Q: The target is the N-acetylmuramoyl-L-alanine amidase CwlH from Bacillales: MVTIKKDFIPVSNDNRPGYAMAPAYITVHNTANTAKGADAKMHAKFVKNPNTSESWHFTVDDSVIYQHLPIDENGWHAGDGTNGTGNRKSIGIEICENADGDFEKATSNAQWLIRKLMKENNIPLNRVVPHKKWSGKECPRKLLDHWNSFLNGISSSDTPPKETSPSYPLPSGVIKLTSPYRKGTNILQLQKALAVLHFYPDKGAKNNGIDGVYGPKTANAVKRFQLMNGLTADGIYGPKTKAKLKSKLK

The starting binder is a nanobody: EVQLVESGGGVVQPGRSLRLSCAASGFILSDYSMHWVRQAPGKGLEWIGNIRKTGFAKYNPSLKSLVTISRDDSTNTLYLQMNSLRAEDTAIYYCARRVFTKGIYYYTENGYDSWGKGTLVTVSS

Computed backbone of the complex, before any changes:
Amino acid sequence: MVTIKKDFIPVSNDNRPGYAMAPAYITVHNTANTAKGADAKMHAKFVKNPNTSESWHFTVDDSVIYQHLPIDENGWHAGDGTNGTGNRKSIGIEICENADGDFEKATSNAQWLIRKLMKENNIPLNRVVPHKKWSGKECPRKLLDHWNSFLNGISSSDTPPKETSPSYPLPSGVIKLTSPYRKGTNILQLQKALAVLHFYPDKGAKNNGIDGVYGPKTANAVKRFQLMNGLTADGIYGPKTKAKLKSKLK
Amino acid sequence: EVQLVESGGGVVQPGRSLRLSCAASGFILSDYSMHWVRQAPGKGLEWIGNIRKTGFAKYNPSLKSLVTISRDDSTNTLYLQMNSLRAEDTAIYYCARRVFTKGIYYYTENGYDSWGKGTLVTVSS
């Protein structure tokens, strides 16, 4: 069970504005700080600095949660101005991305916190929103491509997300279209991983084309995934494609 | 040149009210968060409150019912109204400007970049 530590910004700091807030939304951010040591404790120190202009309610890392502001006071986190709905009516949560942390665990801890806050403040899931909603900023960058999956991990509630860890270990090595086609459990695992992200080998066919065979339609699904994710779109599953799949599935 | 000049201090009897002024030059007050702080003899700095660009004021909770901060933009002057003065309110009173810094650059203690010389308030029984 993750611990919530209260370490409030001093009342004298300008980034603790003091407007009363009845929270109506929860806004999710990433810290965008990948440096080693950039965990929740370090962000608590940063946000308490008198010359820091931004503020938010919670920072979440893989082991601890820090609370920086009372829930009934606003922060400056949404980028929508002094009277913006994001700044004036939402709880701001920052998920750490530090290099020495486990981002998957930090995300799980954030989902736990969001469930707790939703219950305590009567906030429905459709009001759990990314920073992007308020300002258009691509934030939280690691979660935007899987936003519905992130929300499902909150709302599935009492049921663990369907295999929140990789449903299947992703294959090692290189897999490409050959004659005869490669077959096996490793191919099935790859096809299921792609399908979770909506890259079906053959949408509408039997099992959407998930058949354990690396044929032309599976190579095409890999190619589509690569194209949409900034990789060389060659239809060849390799270490770079595996790493990208792992990041998108978590 | 940024300058802040406090005035209105002096000797006052307990229970009376006093209004301090802070005349600002070299910048527009309403572009900044402006603060009042004080230092009693032998004590550290105590934050009294601020007024933000929007005109929203925030106060030290222990002083909230006793003080009011206001600003006159036409004269570029900051005010501190103090009521029901007590001996413990004897201090040098300063106005100060806060600016925000970017990144991990050097920070000053308390985060103020400009201070007045202060005005002495003595509450004598």

A: All structures and outcomes here are computed predictions, with no binding measurements behind them.

Q: Numbered sequentially along each chain, the binder's Lys58, in CDR2, hydrogen-bonds to the backbone of target Val11, Asn13 and Arg16 and rests against Val11. Is binding preserved in the Lys58Asn mutant?

A: No, predicted binding is greatly reduced, so the starting design remains the reference. The model cannot place the mutant with confidence. Asparagine is probably too short to reach the backbone carbonyls that lysine's charged tip can bridge.

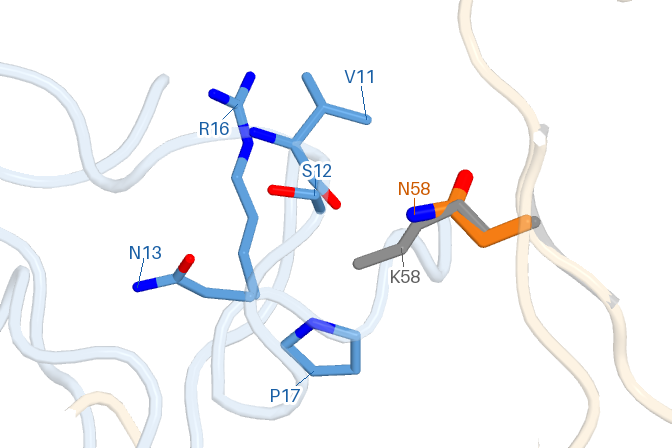
Lys58Asn laid onto the reference pose, with the old side chain gray, the new one orange, and target residues including Val11, Asn13 and Arg16 blue. Each close-up shows one of several predicted models, with close polar atoms joined by dashes; the description keeps to bonds found in a majority of the models.

Q: In CDR3, Phe100 lies against target Asp14, Asn51, Thr52 and Ser53. In the model, does Phe100Leu tighten or loosen the complex?

A: It tightens the modelled complex greatly, and this mutant becomes the reference. Leucine keeps those contacts except Thr52. Binder Thr101 gains backbone hydrogen bonds to target Ser53, and binder Lys102 now meets target Glu54. The smaller hydrophobic side chain may let the two loops settle closer together.

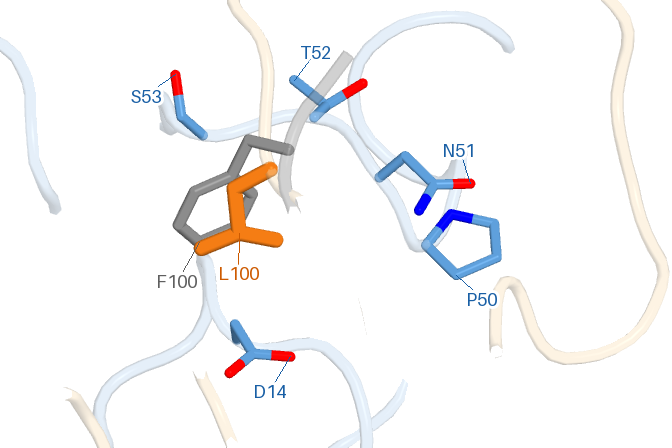
Phe100Leu beside target Asp14, Asn51, Thr52 and Ser53.

Q: Back at binder Lys58, with its bonds to the target backbone, is Lys58Ala a gain or a loss?

A: Seemingly a large loss in predicted binding, with no reliable placement on the target. A methyl group can neither donate hydrogen bonds nor, presumably, replace the packing against target Val11.

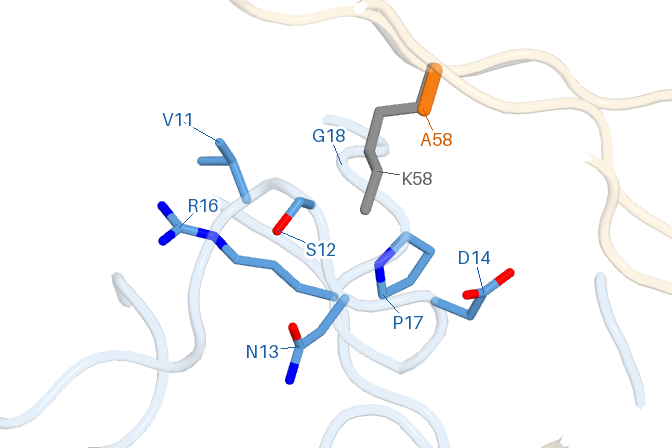
Lys58Ala laid onto the reference pose near target Val11, Asn13 and Arg16.

Q: Arg52 in CDR2 hydrogen-bonds to the backbone of target Asp14 and leans on target Trp76. What happens with Arg52Asn?

A: Predicted binding increases, so the reference now carries Arg52Asn + Phe100Leu. Asparagine trades the old contacts for a hydrogen bond to target Tyr19. Binder Thr54 also bonds to that tyrosine, and binder Phe56 regains a contact with target Gly18 seen in the starting design. A short polar residue may let CDR2 fit this loop more snugly.

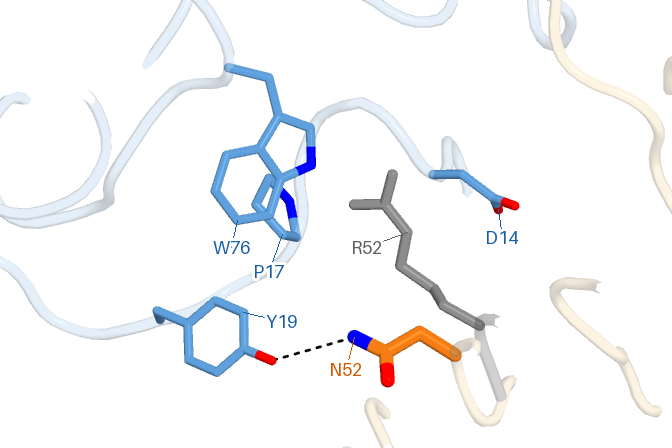
Arg52Asn among target Asp14, Pro17, Tyr19 and Trp76.

Q: The backbone of Thr101, in CDR3, hydrogen-bonds with target Asn51 and Ser53. Is binding preserved with Thr101Tyr?

A: No, it is predicted to fall sharply, and no dependable complex emerges. Although those bonds use the main chain, they require a close approach, which a bulky ring may prevent.

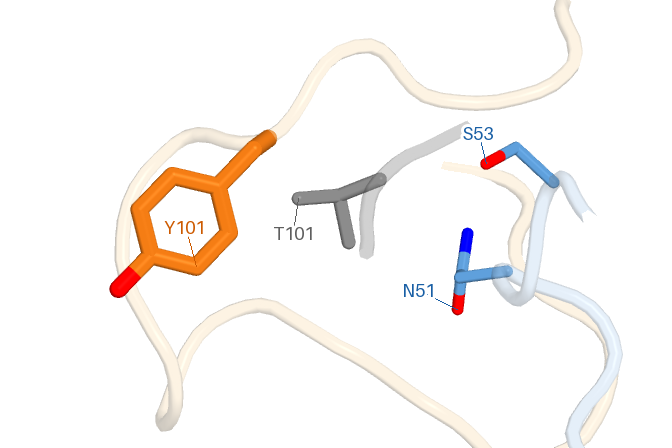
Thr101Tyr laid onto the reference pose beside target Asn51 and Ser53.

Q: Gly103 in CDR3 only grazes target Phe46. Does Gly103Leu tighten or loosen the modelled complex?

A: It loosens it in the model. Leucine still only grazes Phe46, although binder Thr101 picks up packing against target Asn51. The contacts don't explain the loss; perhaps the loop needs glycine's backbone freedom.

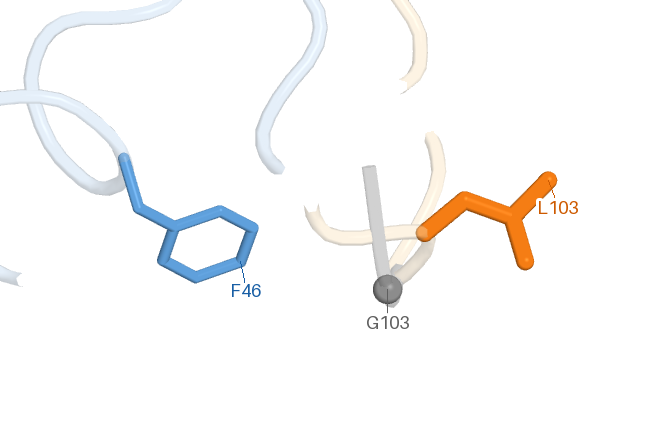
Gly103Leu near target Phe46.

Q: With that same glycine just brushing target Phe46, is Gly103Trp a gain or a loss?

A: A large predicted loss, and the model finds no convincing way to seat the binder. Both larger residues fare worse, which suggests that smallness or flexibility matters more here than offering Phe46 a hydrophobic partner.

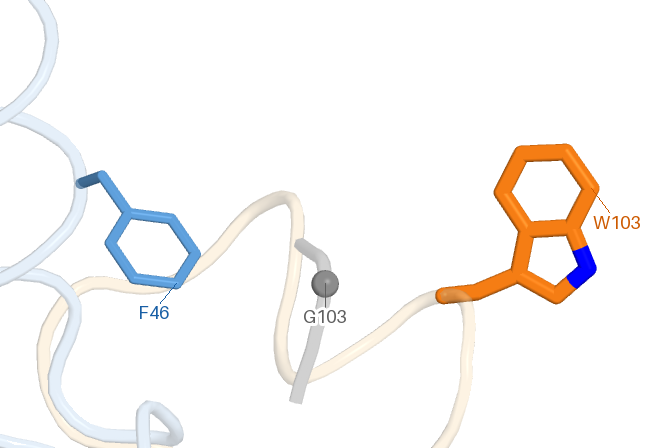
Gly103Trp laid onto the reference pose near target Phe46.

Q: Another CDR3 glycine, Gly111, hydrogen-bonds through its backbone to target Asn51. What happens with Gly111His?

A: Computed binding decreases steeply. Histidine merely skims target Pro50 and Asn51, the hydrogen bond disappears, and binder Tyr106 loses its backbone bond to target Asn49. Adding a side chain probably displaces this stretch of the loop.

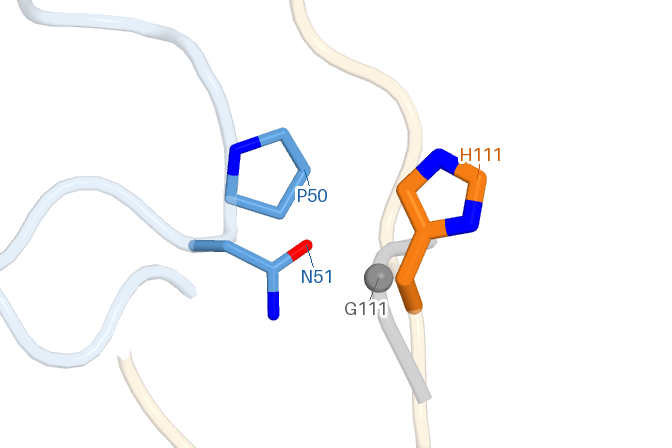
Gly111His beside target Pro50 and Asn51.

Q: In the reference, CDR3's Tyr106 has that backbone bond to target Asn49. Is binding preserved with Tyr106Lys?

A: Yes, essentially preserved in the prediction, and the reference stays as it is. Lysine makes only glancing contact with Asn49, so neither the ring nor that bond appears essential.

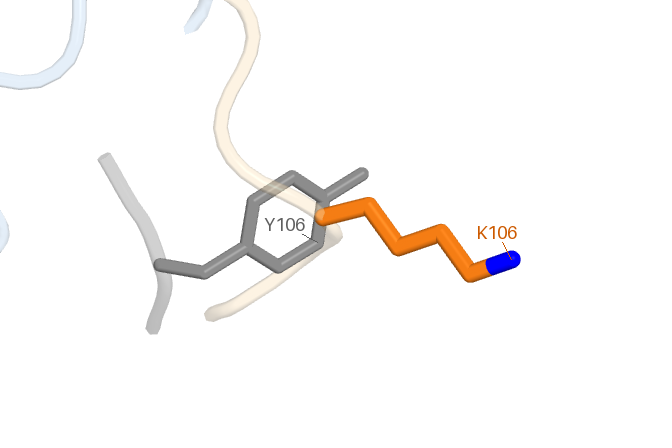
Tyr106Lys with the reference laid onto the mutant's pose and no target residue close enough to draw.

Q: Binder Lys58 both touches target Val11 and bonds to the backbone around it. Does Lys58Met tighten or loosen the complex?

A: It loosens the modelled complex severely, leaving the binder's position uncertain. Methionine approximates lysine's long nonpolar stem but lacks its ammonium group. Together with the asparagine and alanine results, this points to a need for a charged hydrogen-bond donor with enough reach.

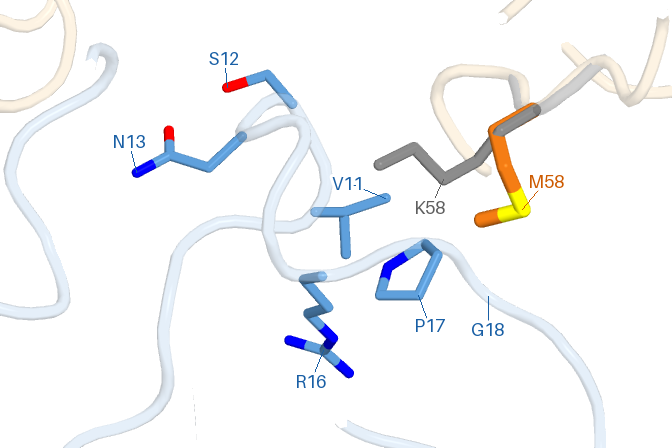
Lys58Met laid onto the reference pose near target Val11, Asn13 and Arg16.

Q: Phe56 in CDR2 sits against target Gly18 and Tyr19. Is Phe56Asn a gain or a loss, in your view?

A: Seemingly a heavy loss, as the prediction yields no trustworthy arrangement. A flat ring suits the exposed backbone at a glycine and the neighbouring tyrosine, and a small polar amide probably cannot cover that surface.

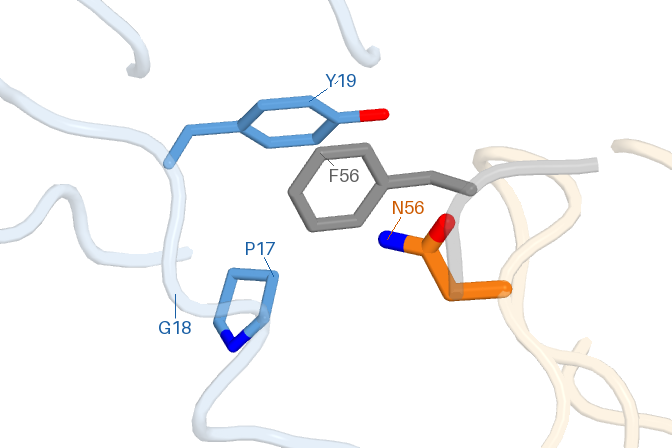
Phe56Asn beside target Pro17, Gly18 and Tyr19.

Q: Leu100 in CDR3 nestles against target Asp14, Asn51 and Ser53. What happens if Leu100Arg is introduced?

A: Predicted binding drops a long way, with no well-defined complex. Arginine could in principle pair with Asp14, but binder Arg98 already does so. Since phenylalanine also trails leucine, the site seems to prefer a compact hydrophobic side chain.

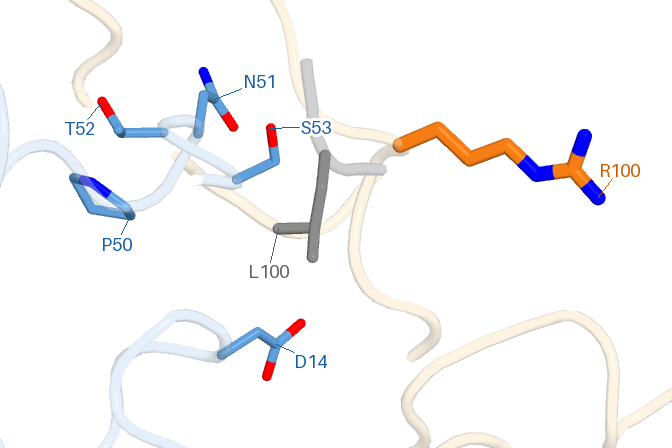
Leu100Arg among target Asp14, Asn51 and Ser53.

Q: Thr108 in CDR3 hydrogen-bonds to target Asn49 and Asn51. Does binding survive Thr108Ile?

A: Yes, predicted binding is about the same, and the substitution is not carried forward. Isoleucine loses these bonds and only brushes Asn51. They may add little overall, as often happens when water can satisfy the same groups.

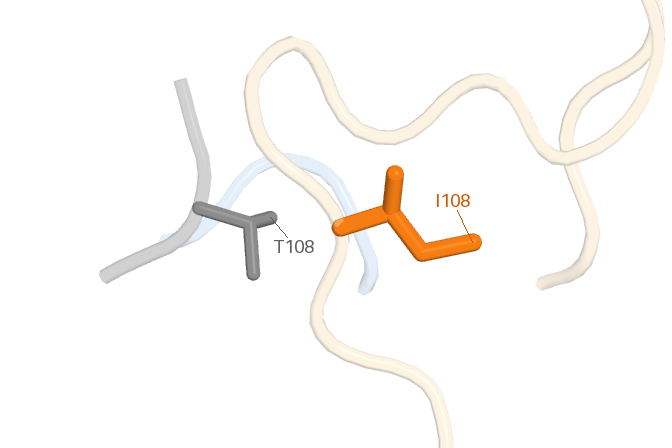
Thr108Ile with the reference laid onto the mutant's pose and no target residue within drawing range.

Q: Tyr32 in CDR1 has no persistent contact with the target. Does Tyr32Ser tighten or loosen the complex?

A: It loosens the computed complex. Serine makes no lasting contact either, so the interface offers no direct explanation. The ring might help support the binder's own loops.

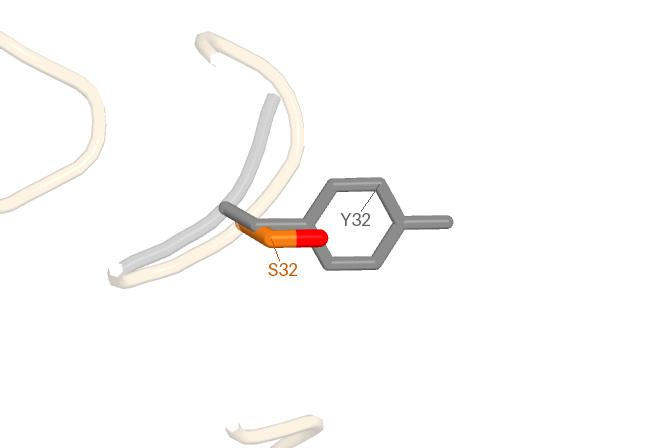
Tyr32Ser, with no target residue near enough to show.

Q: Lys102 in CDR3 lies along target Glu54. Is Lys102Phe a gain or a loss?

A: A large loss by prediction, and the model cannot settle on a binding geometry. A flexible, positive side chain plausibly suits this acidic neighbour much better than a rigid, nonpolar ring.

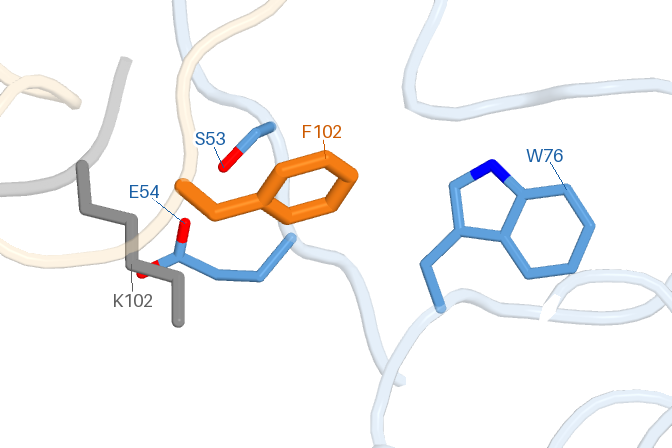
Lys102Phe laid onto the reference pose near target Ser53, Glu54 and Trp76.

Q: Returning to binder Tyr106 and its backbone bond to target Asn49, what happens with Tyr106Met?

A: Expected binding stays put, as does the reference. Methionine, like lysine, touches Asn49 only lightly. With aromatic, charged and aliphatic residues faring alike, this side chain probably contributes little.

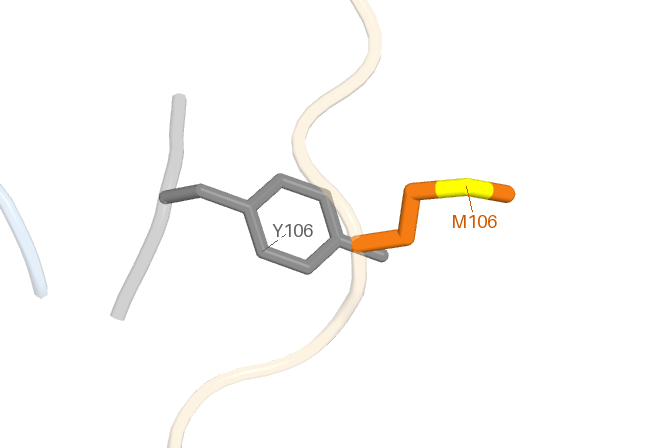
Tyr106Met with the reference laid onto the mutant's pose and no target residue close enough to show.

Q: Tyr105 in CDR3 rests on Met42 and Phe46 in a target helix. Is binding preserved with Tyr105Arg?

A: Yes, essentially preserved in the model, and the reference is unchanged. Arginine keeps only a faint contact with Phe46, while binder Thr101 gains a hydrogen bond to the backbone of target Asn51. That bond may offset the lost packing, or the helix contact may simply matter little.

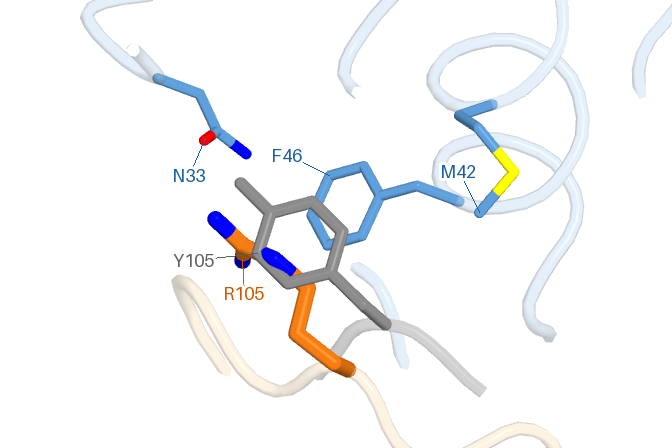
Tyr105Arg near target Asn33, Met42 and Phe46.

Q: Which design is best overall?

A: The Arg52Asn + Phe100Leu mutant is predicted to bind far better than the start, although its modelled interface is only moderately confident. Its sequence is: EVQLVESGGGVVQPGRSLRLSCAASGFILSDYSMHWVRQAPGKGLEWIGNINKTGFAKYNPSLKSLVTISRDDSTNTLYLQMNSLRAEDTAIYYCARRVLTKGIYYYTENGYDSWGKGTLVTVSS

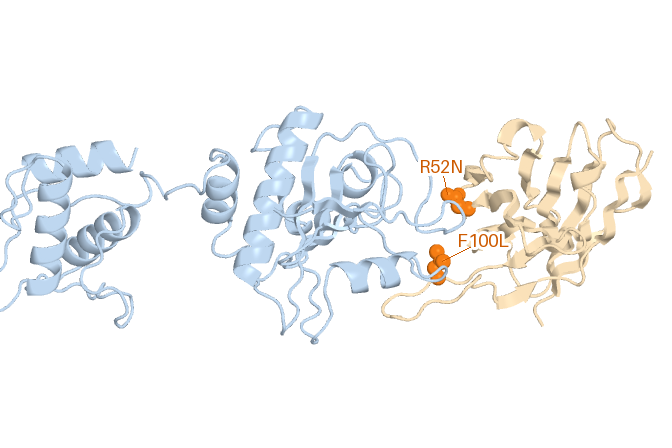
The whole final complex, with the target pale blue, the binder pale orange, and the Arg52Asn + Phe100Leu side chains as orange spheres.

Q: What does this target want from a binder?

A: The predictions favor a close fit to two target loops, largely through their backbones. Along the loop from Val11 to Tyr19, they favor a long, charged donor at binder position 58, as lysine provides, a phenylalanine ring at 56, and a short polar asparagine over arginine at 52. Binder Ser33, His35 and Arg98 engage target Asp14, and framework Trp47 covers target Val11 and Ser12, though no mutant tests their importance.

Along the target loop from Asn49 to Glu54, the predictions favor a compact hydrophobic leucine at binder position 100, a small threonine at 101 whose backbone pairs with the target's, lysine at 102, and glycines at 103 and 111. Binder positions 105, 106 and 108 tolerate the substitutions tried, without gain. The changes to avoid are added bulk at 100, 101, 103 or 111, and the loss of binder Lys58, Phe56 or Lys102. Binder Tyr32 also appears worth keeping, even without a steady contact of its own.